The target is an XRE family transcriptional regulator from Pseudomonadota, possibly a single domain of the protein.

Target sequence: MRIDARYLKQLRRYRGLSQERLSDGCIDAGHYVSLSSIKRAEAGKCILYRTAGNLARYFNISVESLMGKDD

Starting nanobody, numbered sequentially rather than by an antibody scheme: QVQLQESGGGLVQAGGSLTLSCAVSGLNSFILILGWFRQAPGKEREFVAAIHVLRGSTYYTDSVKGRFTISRDNAKNTVFLQMNSLKPEDTAVYYCAASSTGTISLATKASGVDYWGQGTQVTVSS

This is the structural model for those sequences.
Amino acid sequence: MRIDARYLKQLRRYRGLSQERLSDGCIDAGHYVSLSSIKRAEAGKCILYRTAGNLARYFNISVESLMGKDD
Amino acid sequence: QVQLQESGGGLVQAGGSLTLSCAVSGLNSFILILGWFRQAPGKEREFVAAIHVLRGSTYYTDSVKGRFTISRDNAKNTVFLQMNSLKPEDTAVYYCAASSTGTISLATKASGVDYWGQGTQVTVSS
């Protein structure tokens, strides 16, 4: 699936996180997301639905919002 | 801690305008939606307007659309509510609100708000 790459970058930067620190933070919170998945997502490439779900849980947003949709 | 301080309330004649301000201090990176609610005497606190802090999208309750405008000054961490064409039914205490949810349908309910200001009175006389 494809998420809103610009929004993901904004969410990450808002927390002051590098892509690597975001991956570490997700893993530490129990929401596995690899660094390569974050790099793919911010480059506008497809990621697994489970990965998008884990990102959404980490940021306390819906998957629909992460896709750039109003919820 | 996140603290919200409203200002700009007062007495105004119907048809008039006011600008409310909310100074946001201690804003953390988990707050995604800032907004305004209001409470008239004997009524429950109701949603007025919201702005998403990252996307800049705005949302309004139907009764204020076209008359009220929410905006934000990112540099000063200040949220504004421009209220035009005021009516007596706009009379209420107006509260600044902050929510960690990025889900608008939750943040437009009082139960979805994590932080409240003290409120500022707006009184619209006929």
């Amino acid at each position: 699936m494809r998420i809103d790459a610009r929004y993901l970058k904004q969410l990450r930067r808002y927390r002051g996180l590098s892509q690597e620190r975001l991956s570490d933070g997700c893993i530490d919170a129990g929401h596995y997301v690899s660094l390569s998945s974050i790099k793919r997502a911010e480059a506008g490439k497809c990621i697994l639905y489970r990965t998008a779900g884990n990102l959404a849980r980490y940021f306390n947003i819906s998957v629909e919002s992460l896709m750039g949709k109003d919820d | 801690q996140v603290q919200l301080q409203e200002s700009g309330g007062g007495l105004v004649q119907a048809g008039g305008s006011l600008t409310l301000s909310c100074a946001v201090s201690g804003l953390n990176s988990f707050i995604l939606i800032l907004g305004w609610f209001r409470q008239a005497p004997g009524k429950e606190r109701e949603f007025v307007a919201a702005i998403h802090v990252l996307r800049g999208s705005t949302y309004y309750t139907d009764s204020v659309k076209g008359r009220f405008t929410i905006s934000r000054d990112n540099a000063k961490n200040t949220v504004f509510l421009q209220m035009n064409s005021l009516k007596p039914e706009d009379t209420a205490v107006y509260y600044c609100a902050a929510s960690s949810t990025g889900t608008i349908s939750l943040a437009t309910k009082a139960s979805g708000v994590d932080y409240w200001g003290q409120g500022t009175q707006v009184t619209v006389s006929s």

Every structure here is computed, and every binding outcome is inferred from those models, with nothing measured.

The first candidate is G102S, in the binder's CDR3, and on this prediction it would make binding much weaker. The glycine lies lightly against the target's N60, I61, S65 and D71. With serine there, the model cannot place the nanobody with confidence, so we have no new contacts to read. The loop may need either the close approach or the backbone freedom that glycine allows.

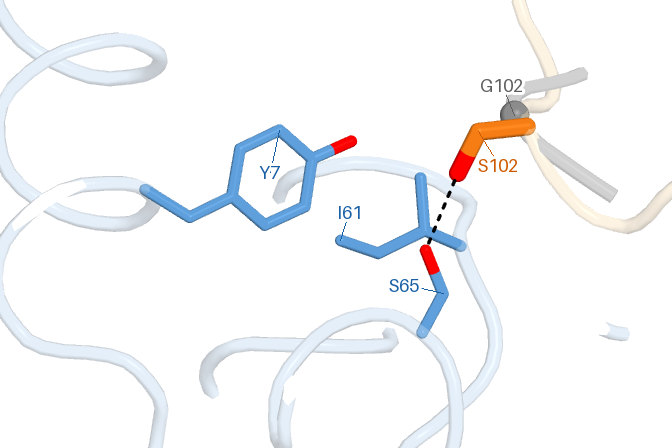
G102S beside the target's Y7, I61 and S65, with the old side chain gray, the new one orange and target residues blue. These views use one predicted model apiece and draw its polar contacts as dashes; only those that persist from model to model count as bonds in the text.

Taken alone, the G102N variant may well bind far less tightly than the incumbent, still the starting design, according to the model. Asparagine could in principle hydrogen-bond to the polar groups around the glycine, but again no reliable binding mode emerges. Glycine stays.

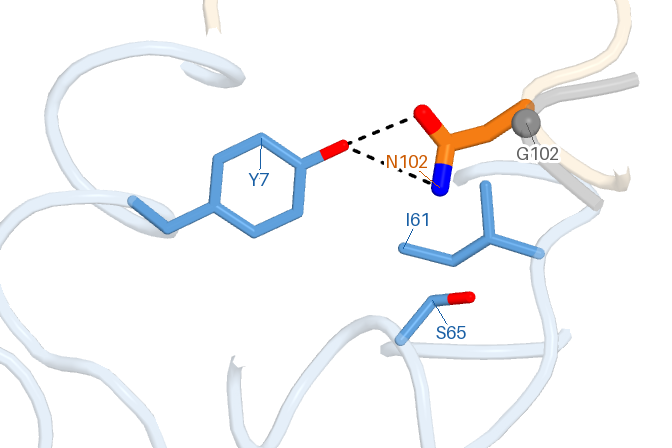
G102N, with the target's Y7, I61 and S65.

Bearing the H52N swap in CDR2, the binder is predicted to hold the target much more strongly. Histidine both hydrogen-bonds to the target's Y7 and rests against it, while asparagine keeps only the hydrogen bond. The gains come elsewhere: the binder's N28 forms a backbone hydrogen bond to the target's Y14, and its S100 and G102 form backbone hydrogen bonds with the target's N60. My reading is that removing the ring lets the neighbouring loops settle better. This candidate becomes the incumbent.

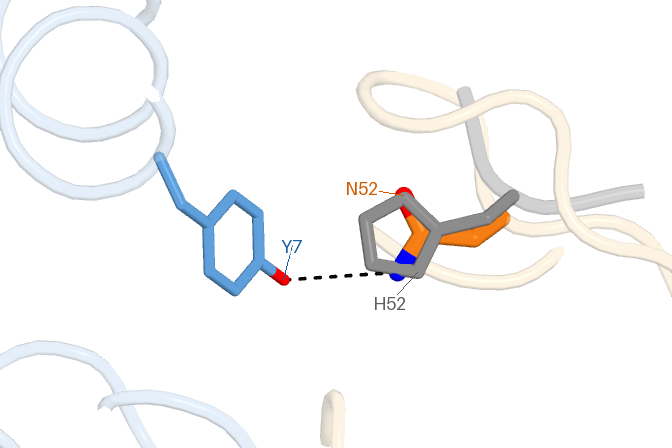
H52N, with the target's Y7.

Should T103L be made in CDR3, recognition of the target is expected to deteriorate. In the incumbent, the threonine hydrogen-bonds to the backbone of the target's S62 and leans on D71. Leucine has no hydroxyl and lies against the target's I61 and S62 instead. The binder's R55 picks up a hydrogen bond to the backbone of the target's K69, but its N28, L32 and N52 lose their respective contacts with Y14, L11 and Y7. The added hydrophobic contact apparently cannot pay for that disturbance, and we keep threonine.

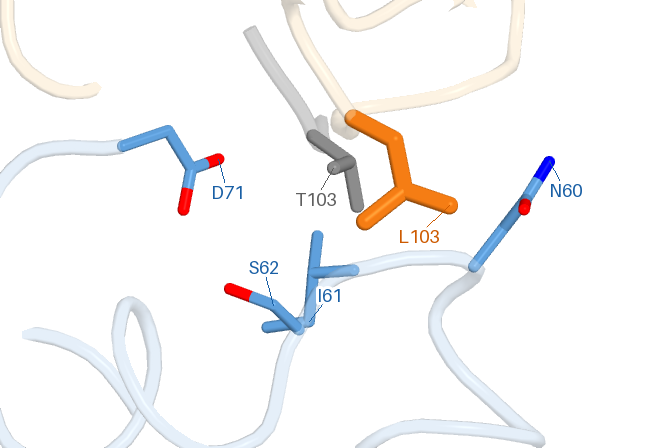
T103L, with the target's N60, I61, S62 and D71.

Consider I31V in CDR1, which tends to leave predicted binding about where it is. Both residues hydrogen-bond to the target's Y14 through their own backbone, so trimming a carbon from the side chain would be expected to matter little. The incumbent keeps its isoleucine.

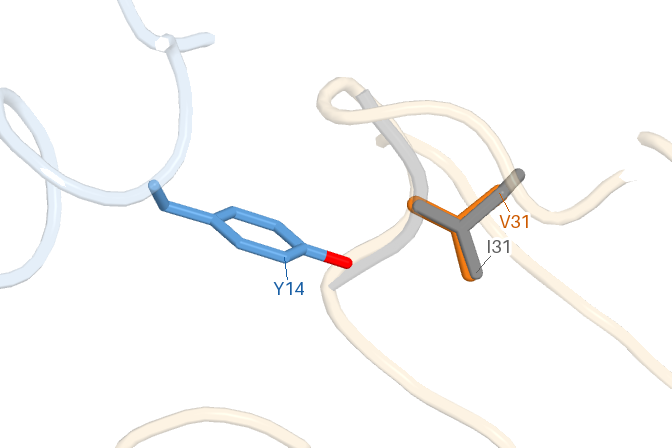
I31V, with the target's Y14.

For S29G, also in CDR1, the model flags a possible affinity gain. Serine sits against the target's R15, whereas glycine only grazes Y14 and R15. Less contact does not by itself explain an improvement, though glycine may let the loop adopt a more comfortable conformation beside this helix. The swap joins H52N in the incumbent.

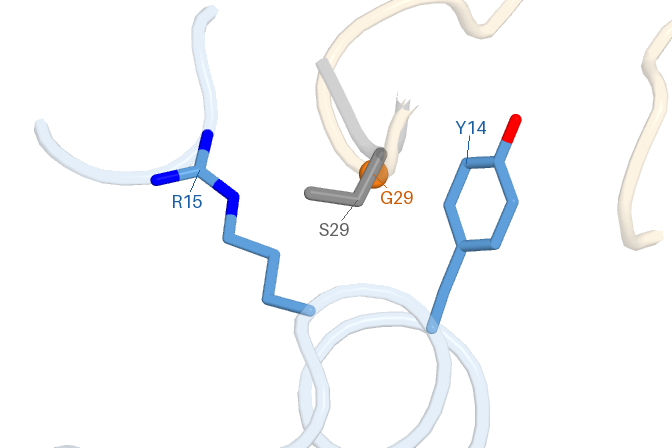
S29G, with the target's Y14 and R15.

On this prediction, N52T would make binding essentially no different. Asparagine's hydrogen bond to the target's Y7 goes, and threonine finds no lasting partner. The binder's L54 and T103 also lose their hydrogen bonds to the target's Q10 and S62. The contacts don't explain why this costs so little, but they suggest that the bond to Y7 is dispensable. Asparagine remains.

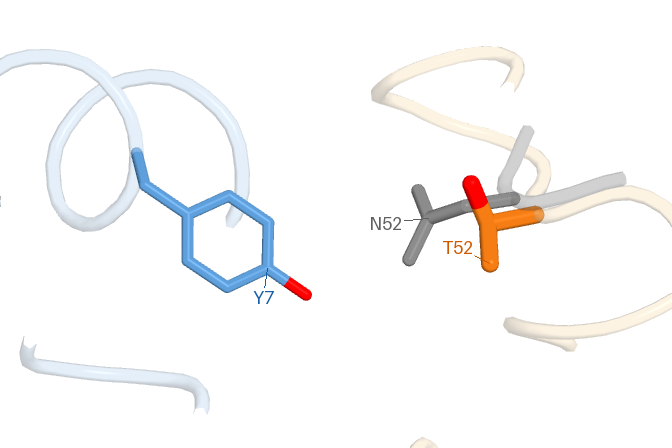
N52T, with the target's Y7.

The G102D variant may well bind less tightly than the incumbent, going by the model. Glycine's main-chain hydrogen bond with the backbone of the target's N60 is lost, and aspartate instead hydrogen-bonds to the target's Y7 and S65 and touches I61. The binder's Y59 now engages the target's D70, and its S105 gains a backbone bond to D71. Against that, its S100 and T103 lose hydrogen bonds to N60 and S62, and its I104 no longer rests on D71. A side chain can therefore be accommodated here, but seemingly by pulling CDR3 out of a better arrangement. We leave this swap behind.

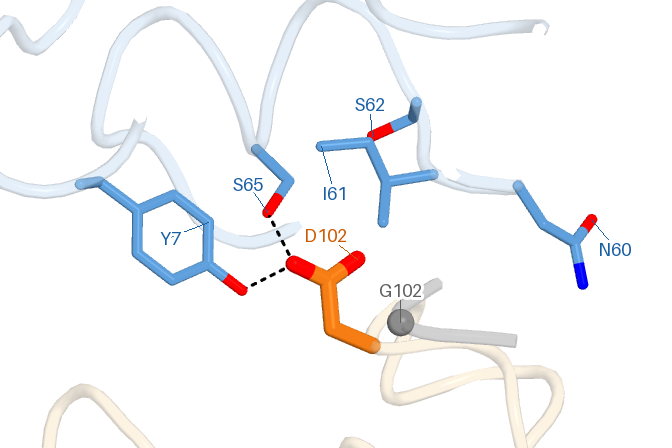
G102D, with the target's Y7, N60, I61, S62 and S65.

With the L54F swap in CDR2, the binder is predicted to bind far less strongly. Leucine nestles among Y7, Q10, L11 and Y14 on a target helix, and its backbone hydrogen-bonds to Q10. Phenylalanine is hydrophobic too, yet the model finds no convincing way to dock it. A large, flat ring probably does not fit a site that suits branched leucine, so L54 stays.

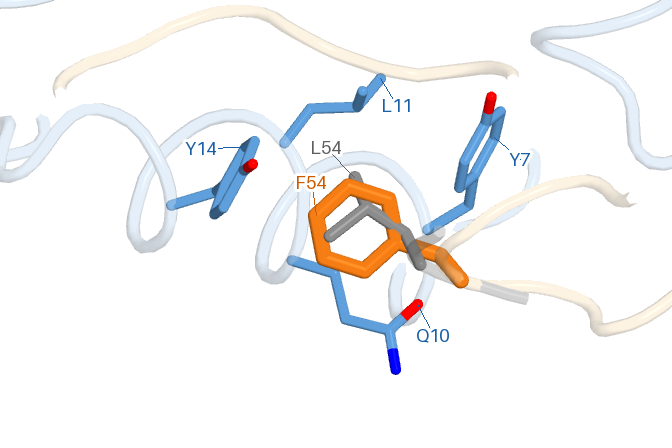
L54F, with the target's Y7, Q10, L11 and Y14.

Should S105T be made in CDR3, modelled recognition will deteriorate. Serine hydrogen-bonds to the backbone of the target's D71 through both its main chain and its hydroxyl. Threonine only brushes that residue, and the binder's T103 loses its contact with D71 as well. A new hydrogen bond and packing between the binder's Y59 and the target's D70 do not make up for it. The extra methyl group plausibly spoils the close approach, and serine is retained.

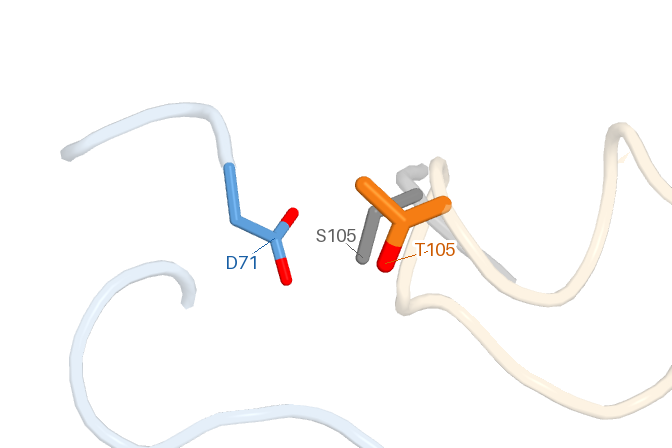
S105T, with the target's D71.

Consider L54H, which tends to worsen predicted binding severely. In place of leucine's snug fit among the target's Y7, Q10, L11 and Y14, we get no trustworthy complex. Histidine brings both a ring and polarity to a largely hydrophobic site, and since phenylalanine also fares badly, shape may be reason enough. The incumbent stands.

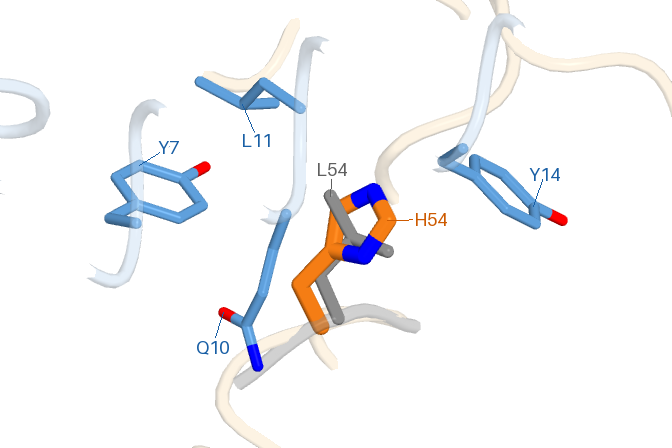
L54H, with the target's Y7, Q10, L11 and Y14.

For N52K, the model flags a possible lack of any effect on affinity. Lysine gives up asparagine's hydrogen bond to the target's Y7 and reaches D71 to form a salt bridge. Meanwhile the binder's L32 comes off the target's L11, and its L54 loses the backbone bond to Q10, so gain and losses may cancel. With asparagine, threonine and lysine all comparable, the earlier improvement looks more like relief from histidine than a need for asparagine. N52 is kept.

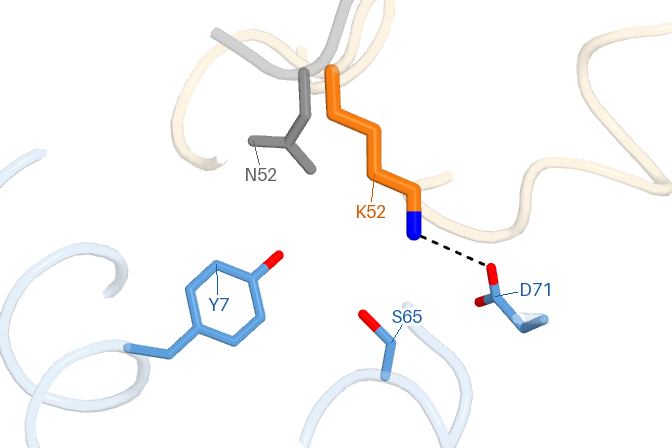
N52K, with the target's Y7, S65 and D71.

On this prediction, T103A would make binding much weaker. Alanine can neither hydrogen-bond to the backbone of the target's S62 nor reach D71 as threonine does, and it is left with a glancing contact to N60. The binder's S105 also loses its side-chain hydrogen bond to D71. Threonine thus appears to help position its neighbours as well as making contacts of its own, and it stays.

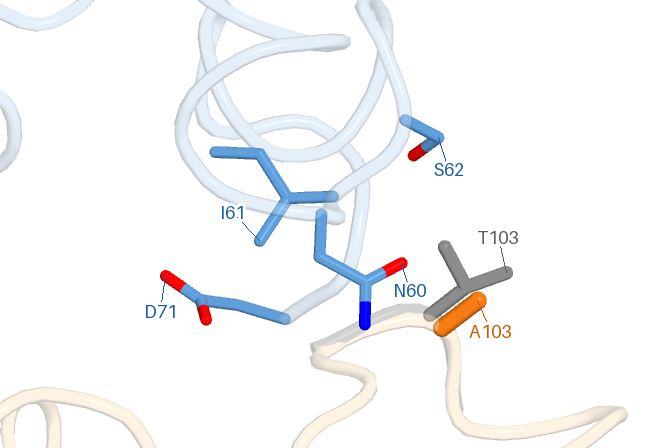
T103A, with the target's N60, I61, S62 and D71.

Taken alone, the G29A variant may well be a weaker binder than the incumbent in the model. Alanine presses against the target's Y14 and R15, which glycine only skims. Like serine, it makes more contact and does less well, which suggests that this position benefits from glycine's flexibility or from having no side chain in the way. Glycine is carried on.

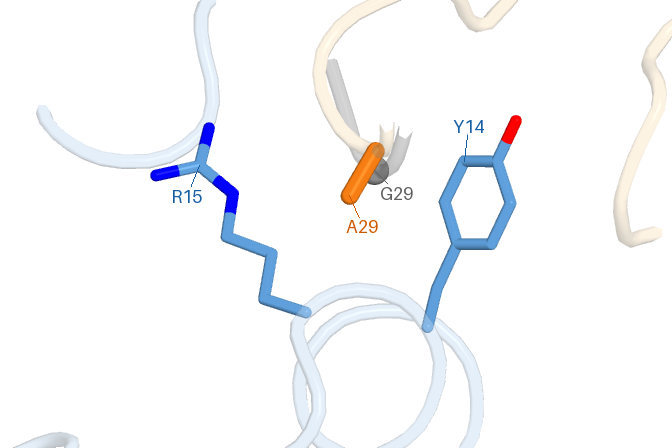
G29A, with the target's Y14 and R15.

Bearing the T103D swap, the binder is expected to bind less strongly. Threonine's hydrogen bond to the target's S62 and its contact with D71 give way to a faint touch on N60. The binder's I104 and S105 each lose a hydrogen bond to D71. A carboxylate is probably unwelcome beside the target's acidic D70 and D71, although the common thread with leucine and alanine is the missing hydroxyl. Threonine holds its place.

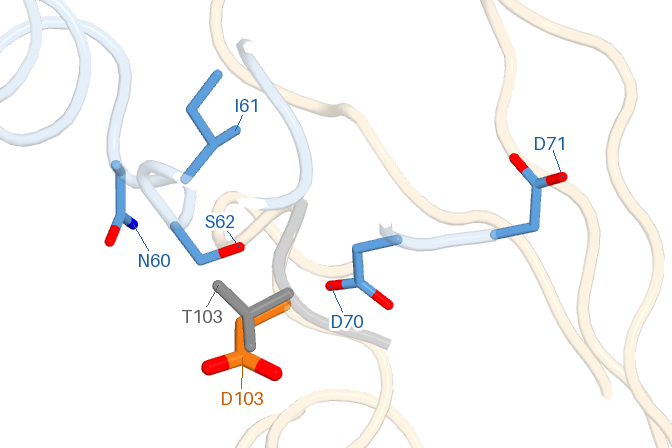
T103D, with the target's N60, I61, S62, D70 and D71.

Should L54Y be made, predicted recognition will deteriorate sharply. Tyrosine might look a natural partner for the target's Y7 and Y14, but replacing the leucine that sits against them again leaves the binding mode unresolved. Phenylalanine, histidine and tyrosine differ widely in polarity, so their shared ring shape is the likelier problem. Leucine remains.

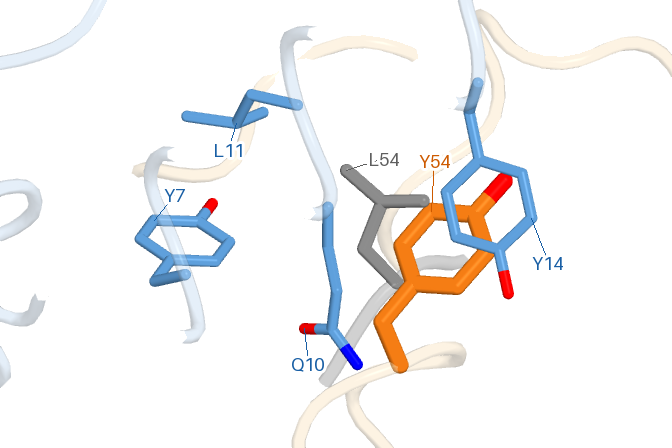
L54Y, with the target's Y7, Q10, L11 and Y14.

Consider I104N in CDR3, which tends to worsen computed binding by a wide margin. Asparagine preserves the backbone hydrogen bond to the target's D71 but not isoleucine's packing against it. The binder's G29 gains a backbone bond to the target's R15, while its N52 lets go of Y7. These changes seem modest for so large a drop, and isoleucine's hydrophobic bulk may also support the loop itself. The swap is not taken.

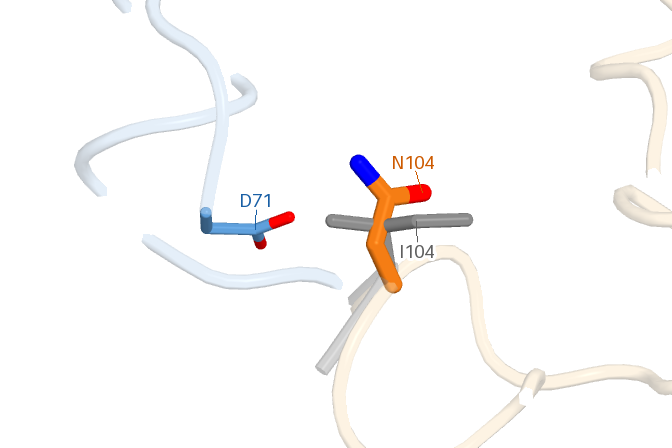
I104N, with the target's D71.

For G102L, the model flags a possible large affinity loss. Glycine pairs its backbone with that of the target's N60, whereas with leucine the complex cannot be modelled with any assurance. Small, polar, acidic and hydrophobic replacements have now all fallen short, which points to glycine's lack of a side chain as what this part of the loop needs. It stays.

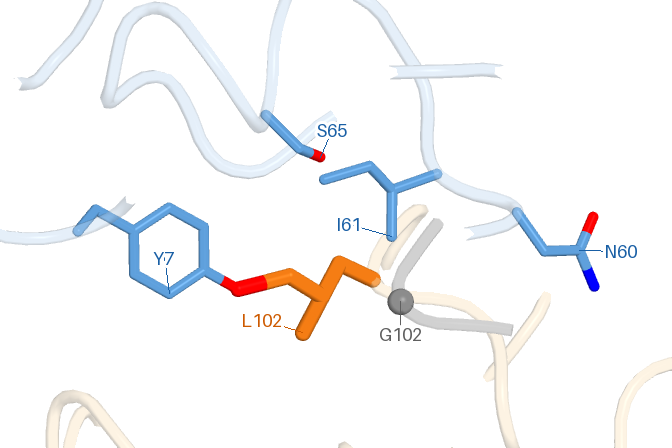
G102L, with the target's Y7, N60, I61 and S65.

On this prediction, R55P in CDR2 would make binding far weaker. Arginine forms a salt bridge with the target's D4, lies along Y7 and G68, and hydrogen-bonds to the backbone of S65. Proline keeps no stable contact with the target. The binder's L54 gains a backbone bond to Y7, but its N28, L32 and N52 lose their respective contacts with Y14, L11 and Y7. Proline removes charge and reach while also constraining the backbone, and this candidate cannot separate those effects. Arginine is kept.

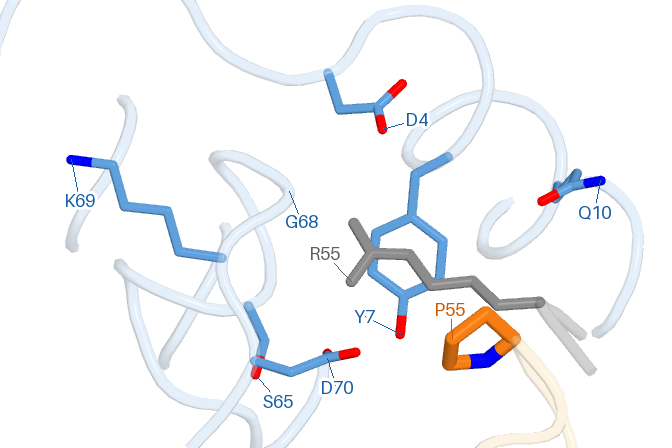
R55P, with the target's D4, Y7, Q10, S65, G68, K69 and D70.

The best design overall is the starting nanobody with H52N and S29G. Its interface is modelled with confidence, and it is predicted to bind much better than the start.

Final sequence: QVQLQESGGGLVQAGGSLTLSCAVSGLNGFILILGWFRQAPGKEREFVAAINVLRGSTYYTDSVKGRFTISRDNAKNTVFLQMNSLKPEDTAVYYCAASSTGTISLATKASGVDYWGQGTQVTVSS

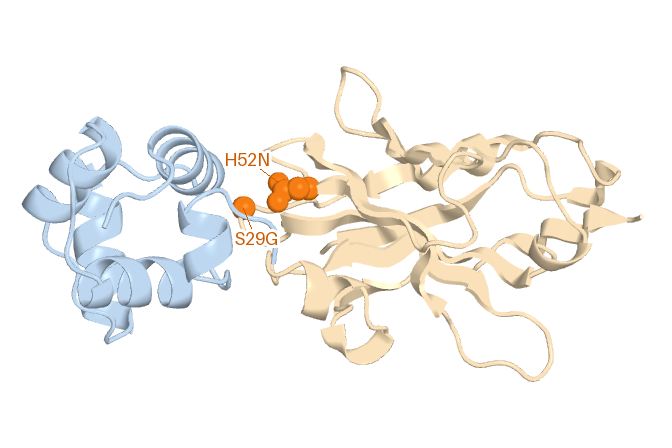
The final complex, with the target pale blue, the binder pale orange and the side chains that differ from the start as orange spheres.

The predictions favor a binder that holds both the target's helix from Y7 to R15 and its stretch from N60 to D71. On the helix, they favor leucine at binder position 54 and disfavor every aromatic ring tried there. The binder's F30, L32 and V53 add packing against this helix, though none was varied. Arginine at 55 links the target's D4 and Y7 to its S65 and G68, and proline is a poor substitute. Position 52 accepts asparagine, threonine or lysine but does much less well with histidine. Position 31 works through its backbone and takes isoleucine or valine, while 29 does best as glycine.

Along the other stretch, the predictions favor a CDR3 that hydrogen-bonds closely with the target, largely through backbone groups. That means S100 and an unencumbered G102 against the target's N60, threonine's hydroxyl at 103 for S62, and hydrophobic isoleucine at 104 and small serine at 105 for D71. They argue against any of the side chains tried at 102, loss of the hydroxyl at 103, asparagine at 104 and added branching at 105. Both predicted improvements come from making a side chain smaller, and new contacts are no advantage here when they displace that hydrogen-bond network.